Researcher: The target is mouse glycine-N-acyltransferase-like protein 3 (Glyatl3): MLVLKCSTKLFILENMLKSHFPESLKVYGAVMNINRGNPFQKEVVLDSWPNFKVIITRREREAETDNLDHYTNAYAVFYKDIRAYQQLLEEHDVINWDQVFQIQGLQSELYAASKAVAKARLLDLDINLASFKAVHFSPVSSVPDHSFLTGPTPRLTYLSVSDADLLNRTWSRGGNQQCLRYLANLIACFPSVCVRDEKGNPVSWGITDQFATMCHGYTLPDHRRKGYSRLVALTLARKLQSRGFPSQGNVLDDNLASINLLKSVQAEFLPCRFHRLILTPAAFSRQAHL

The starting design is an 80-residue minibinder: SEPINVYVVLTDPDGRETEFIFEVSPEMSVREVLEFIAEFYGLDPSKSRLTFDGEPLPLDQPLSDLGIEPGATLRIEMKE

Computed backbone of the complex, before any changes:
Amino acid sequence: MLVLKCSTKLFILENMLKSHFPESLKVYGAVMNINRGNPFQKEVVLDSWPNFKVIITRREREAETDNLDHYTNAYAVFYKDIRAYQQLLEEHDVINWDQVFQIQGLQSELYAASKAVAKARLLDLDINLASFKAVHFSPVSSVPDHSFLTGPTPRLTYLSVSDADLLNRTWSRGGNQQCLRYLANLIACFPSVCVRDEKGNPVSWGITDQFATMCHGYTLPDHRRKGYSRLVALTLARKLQSRGFPSQGNVLDDNLASINLLKSVQAEFLPCRFHRLILTPAAFSRQAHL
Amino acid sequence: SEPINVYVVLTDPDGRETEFIFEVSPEMSVREVLEFIAEFYGLDPSKSRLTFDGEPLPLDQPLSDLGIEPGATLRIEMKE
């Protein structure tokens, strides 16, 4: 096990990860953020350097202050050899298993391998898998056609931290204190795009997460069919591209509205899927019943 | 002082105009305004300029010194 701390090696790693797209995209996004001020206090774990077979990004132990905050306490994984992934997790304290947390990656064996590690370590966990289409925006800055917009001239800005409450209330997996704090931190740290009404209220938005993934795209029901979702998606993709980030996203198979939006802006569906595991120790489930 | 709204217009090579409204502070320099807004148009702020009434705005002056009032229309464009 190696924790890669050297800034020179971390920039070399960032470039090396590009040759493994699309499967390395989650780890790549985390490493880019580590190299750009490290606002989420993450570190890189490898099996070896420079000839690695496994890369895991994790929160620094000191930063894990809320055992229920699985939004923030998320691991991104890339492996060249699934057996090396399993061995690294079995033989070393890479993961803090005594919390609610996530494992994320773009490789199909991730769920089965992670479940096998938990079993081998005799852990009593619930593991919830979600699987998503993975998408990437082609460079769009050369075609600034906004003819799809209807209605009044859009009022553009970025989100402020005070807007996190609205995002928390409108997200199906939100509505709790951990998610509120997480969304506030995303807004404070990473690019966003927001359309506001004449009173200054947010009516359409999109943000990026700790893995440089475009997420939480939403338009209030009364403000739909004005082209705001397309404007937000294209504008956020352009902002990310201008900063050298991959403009990537994830969408559930049954989210037809978002799939149709992505098709309308000619986003590319990648030949891999995004896998998100939420791991809940049994001890935490029993606490929730009190 | 109170924030103001400005209209900012980009004209593409085909003559099409893209217009958005931005809320800015009158104390912001032209450079700070460019750094805020250029990316919304897909432009590099360091390679862009703002014009008002056909004249390039000096980067290091605040909007308040340049006669930019609420509801003013600015234009953004590539320097090259």

Where do they meet?

Modeller: Binder strand 2 pairs with a target loop at Pro154 and Leu156, while binder helix 1 reaches the target helix carrying Thr235, Arg238 and Lys239. Site residues are numbered 142 and up; lower numbers are the binder's unless marked otherwise. All structures and binding effects here are predictions, with nothing made or measured.

Researcher: What does glycine 42 to arginine do? This loop residue grazes Arg238.

Modeller: Predicted affinity is far lower, and no reliable binding mode emerges. The loop may need glycine's small size or backbone flexibility.

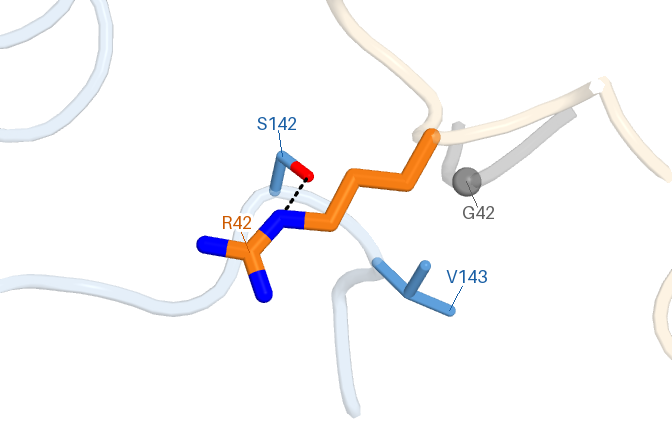
Glycine 42 to arginine, with the old binder overlaid on the new pose: old residue gray, new orange, target Ser142 and Val143 blue. Each close-up shows one of several predicted models, with close polar atoms joined by dashes; some don't hold up in repeat predictions, and the text doesn't count them.

Researcher: And isoleucine 21 to glutamate with glutamate 39 to histidine? Ile21 makes the backbone pairing and touches Thr153 and Arg155; helical Glu39 contacts Lys239, Ser242 and Arg243.

Modeller: The pair is computed to be strongly unfavorable, leaving the binder's placement uncertain. Losing either isoleucine's packing or glutamate's salt bridge to Arg243 could be responsible.

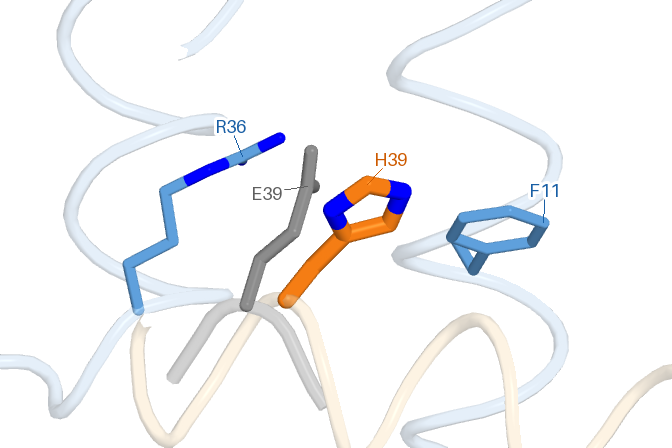
Glutamate 39 to histidine, overlaid, with target Phe11 and Arg36.

Researcher: In helix 1, what about phenylalanine 40 to valine with tyrosine 41 to tryptophan? Phe40 lies against Leu156, Thr157, Val193 and Thr235; Tyr41 just reaches Arg238.

Modeller: This variant is predicted to bind far more weakly. Trp41 gains contacts including Pro144 and Leu156, but Val40 misses Val193 and Thr235, and strand 2's contacts shift. Valine may be too short, or tryptophan too bulky.

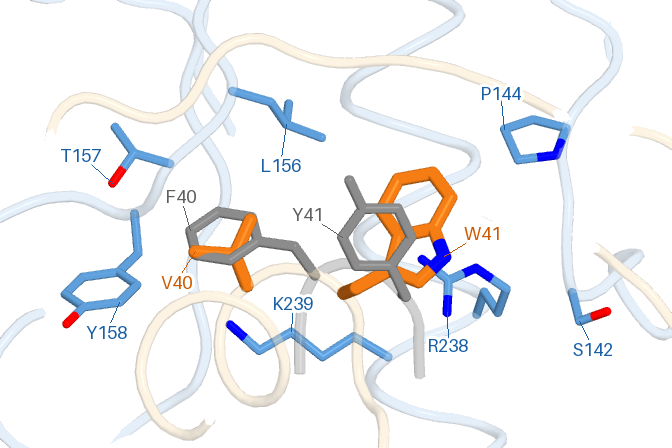
Phenylalanine 40 to valine and tyrosine 41 to tryptophan, overlaid, with target Pro144, Leu156 and Arg238.

Researcher: Suppose we take tyrosine 41 to phenylalanine, with methionine 78 to leucine? Met78, in strand 4, has no lasting target contact.

Modeller: Predicted affinity is higher, and this becomes the parent for further mutations. Phe41 rests on Leu156, while Leu78 has no steady partner at this stage. Removing the hydroxyl plausibly suits that nonpolar patch, though neither mutation is assessed alone.

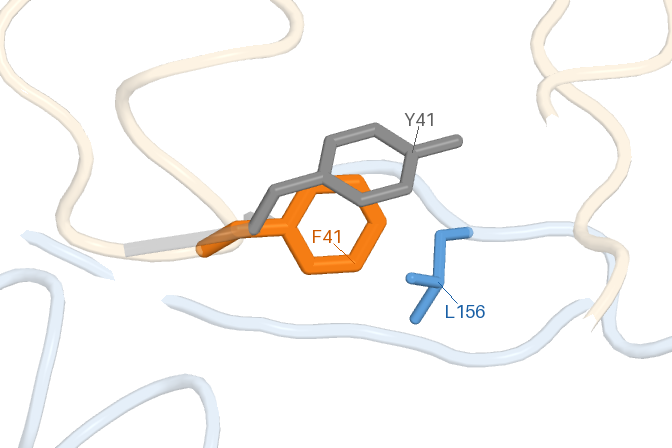
Tyrosine 41 to phenylalanine, with target Leu156.

Researcher: How does glycine 42 to aspartate fare? In this parent, the glycine brushes Arg238 and Ser242.

Modeller: The predicted effect is strongly negative. Asp42 forms a salt bridge with Arg238, so the contacts don't explain it. With both charges disfavored here, the loop's shape may matter more.

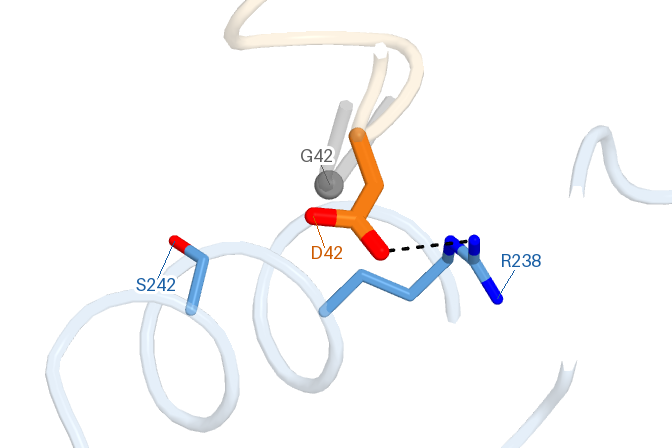
Glycine 42 to aspartate, with target Arg238 and Ser242.

Researcher: And asparagine 5 to glutamate, in strand 1? Asn5 hardly reaches Arg155.

Modeller: It is predicted to bind slightly more tightly and is carried forward. Glu5 lies against Arg155 and forms a salt bridge, so charge pairing probably supplies the gain.

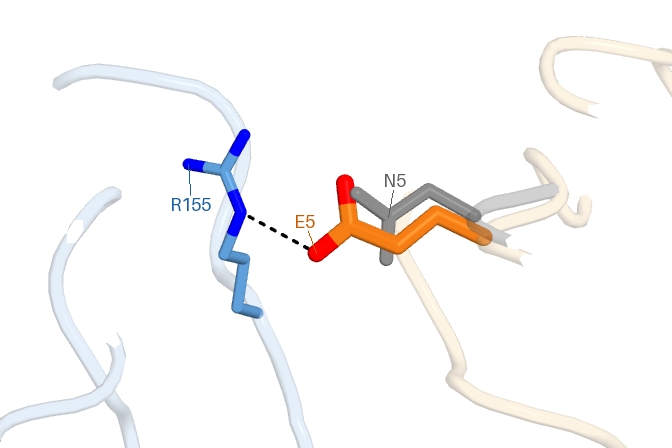
Asparagine 5 to glutamate, with target Arg155.

Researcher: What about phenylalanine 40 to tyrosine? The ring currently touches Leu156, Thr157 and Thr235.

Modeller: Predicted affinity is about the same, so Phe40 stays. Tyrosine keeps those contacts and adds hydrogen bonds to Lys239 and the Thr157 backbone, which may only repay the cost of stripping water from its hydroxyl.

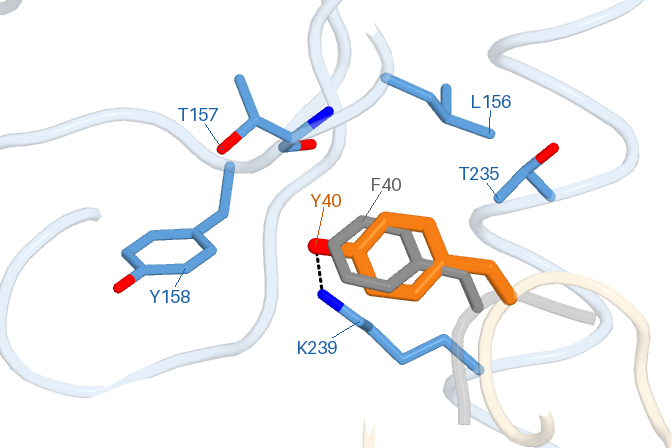
Phenylalanine 40 to tyrosine, with target Leu156, Thr157 and Lys239.

Researcher: This step combines phenylalanine 20 to glutamine, phenylalanine 36 to leucine and phenylalanine 41 to tryptophan. Phe20, in strand 2, nestles among His146, Leu149, Pro154, Leu156 and Leu231. On the helix, Phe36 meets Tyr158, and Phe41 meets His146 and Leu156.

Modeller: Together they are computed to be highly unfavorable, with no well-defined complex. Polar glutamine in a largely hydrophobic pocket is one suspect, but the other mutations could contribute.

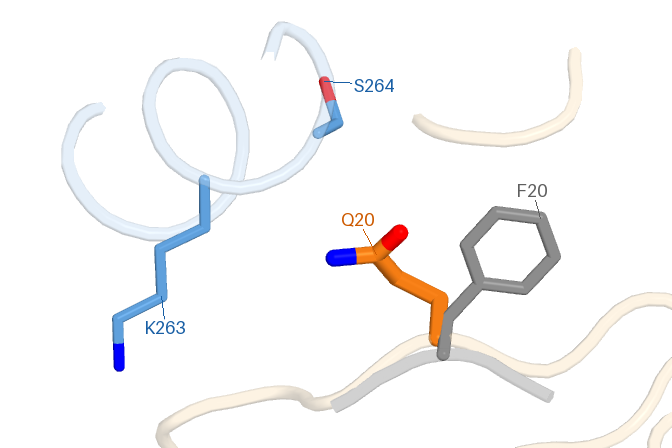
Phenylalanine 20 to glutamine, overlaid, with target Lys263 and Ser264.

Researcher: And phenylalanine 40 to asparagine with glycine 42 to asparagine? Phe40 covers Leu156, Thr157 and Thr235, while Gly42 skims Arg238.

Modeller: Predicted affinity is much lower, and the docking is unreliable. Asparagine likely replaces neither the ring's nonpolar surface nor glycine's compactness.

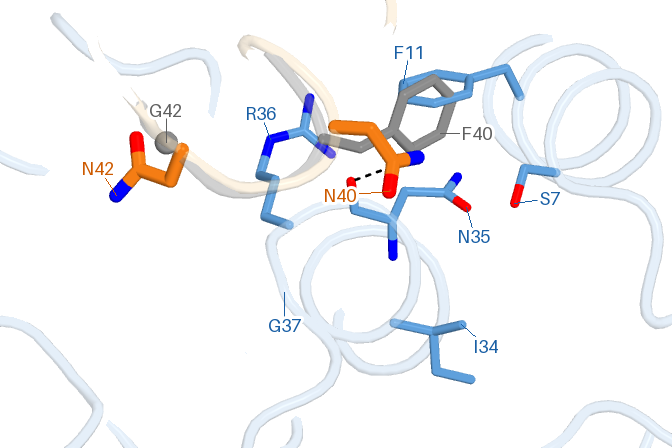
Phenylalanine 40 and glycine 42 to asparagine, overlaid, with target Phe11, Ile34 and Arg36.

Researcher: What of aspartate 12 to valine, phenylalanine 20 to tyrosine and serine 48 to phenylalanine? Asp12, in strand 1, sits near Asp145; Phe20 occupies its pocket; Ser48, in strand 3, has no regular partner.

Modeller: The predicted effect is slightly positive, and all three join the parent. Val12 touches Asp145, and Phe48 reaches Val143. Tyr20 hydrogen-bonds to His146 and keeps Leu156, but loses the other pocket contacts. Relieving repulsion between the aspartates may help, although the contributions can't be separated.

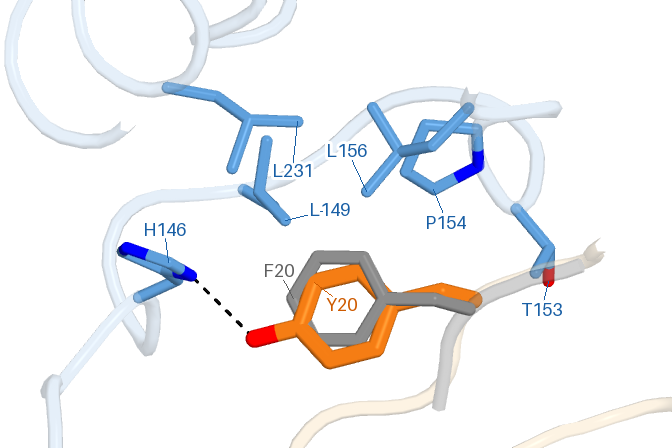
Phenylalanine 20 to tyrosine, with target His146, Leu149 and Leu156.

Researcher: Then valine 12 to tyrosine, proline 13 to leucine and phenylalanine 41 to asparagine? Val12 contacts Asp145, loop residue Pro13 grazes Val143, and Phe41 sits against His146, Leu156 and Thr235.

Modeller: That design is predicted to bind much more weakly, without a settled position. Losing Phe41's ring or proline's rigidity could explain it, as could crowding at position 12.

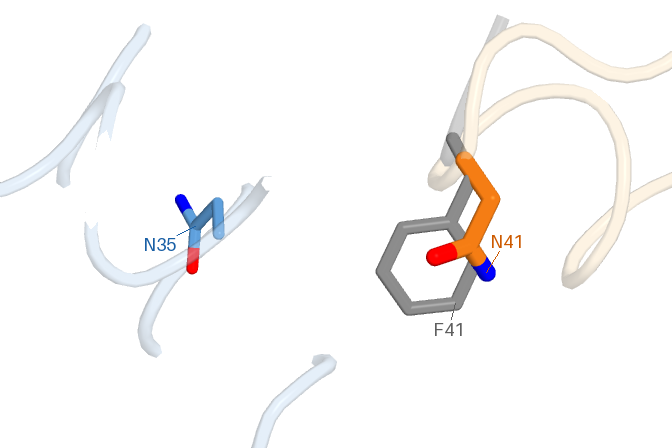
Phenylalanine 41 to asparagine, overlaid, with target Asn35.

Researcher: Along strand 2, how about arginine 16 to histidine, threonine 18 to leucine and isoleucine 21 to tyrosine? Arg16 bonds with Asp145 and Ser147, Thr18 touches His146, and Ile21 pairs with the target loop.

Modeller: The predicted effect is negative and large, with no trustworthy interface. Histidine probably sacrifices the Asp145 salt bridge, and replacing two beta-branched residues may loosen the strand.

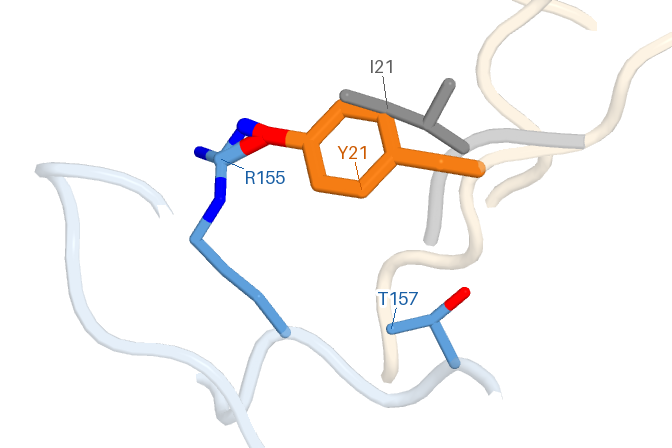
Isoleucine 21 to tyrosine, overlaid, with target Arg155 and Thr157.

Researcher: And leucine 43 to lysine? This loop leucine leans on Pro144.

Modeller: It is computed to be very unfavorable, and the binding geometry is unresolved. A charge may be poorly tolerated against the proline or within the binder's own fold.

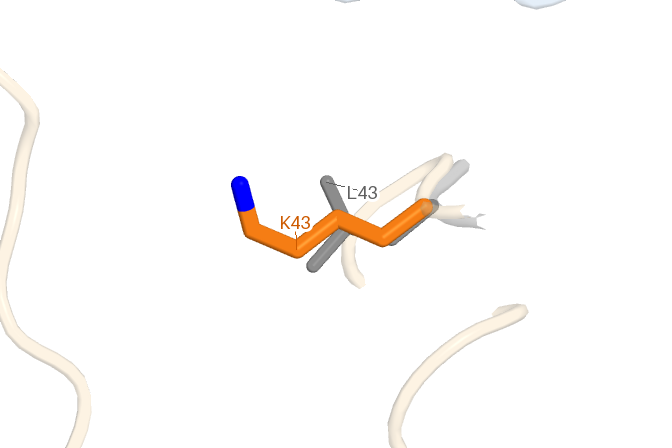
Leucine 43 to lysine, overlaid, with no target residue near enough to draw.

Researcher: What about phenylalanine 48 to tryptophan, where the ring meets Val143?

Modeller: Predicted affinity is essentially unchanged, so the parent stands. Trp48 also touches Val143, while other contacts are gained and lost. The larger ring seems to offer no net benefit.

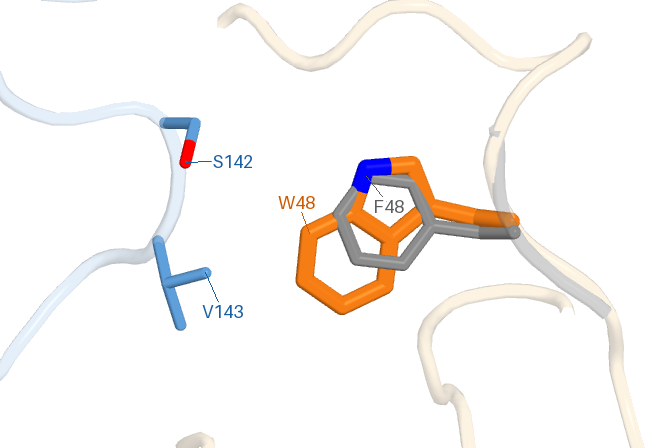
Phenylalanine 48 to tryptophan, with target Ser142 and Val143.

Researcher: Which design comes out best?

Modeller: The one carrying Glu5, Val12, Tyr20, Phe41, Phe48 and Leu78, whose predicted affinity is far higher than the starting design's: SEPIEVYVVLTVPDGRETEYIFEVSPEMSVREVLEFIAEFFGLDPSKFRLTFDGEPLPLDQPLSDLGIEPGATLRIELKE

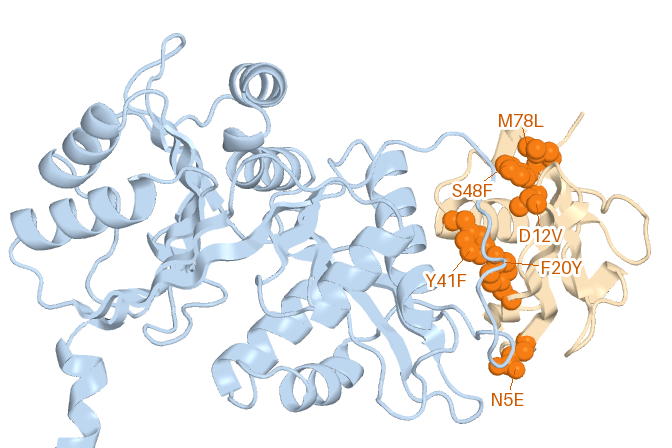
The final complex, with the target pale blue, the binder pale orange and the mutated side chains as orange spheres.

Researcher: So what does this target want from a binder?

Modeller: The predictions favor a strand paired with the target loop through Ile21, and aromatic rings at 20, 22, 40 and 41 around Leu156. Phenylalanine or tyrosine serves at 20 and 40, while the best designs have phenylalanine at 41. Nonpolar Leu10, Leu43, Phe48 and, in the final complex, Leu78 cover the patch at Val143 and Pro144. At the edges, Glu5 and Arg16 complement the charges of Arg155 and Asp145.

They argue for keeping Gly42 and avoiding lysine at 43. Small or polar replacements for the rings at 20, 40 and 41 also look risky, though that evidence comes only from combined mutations.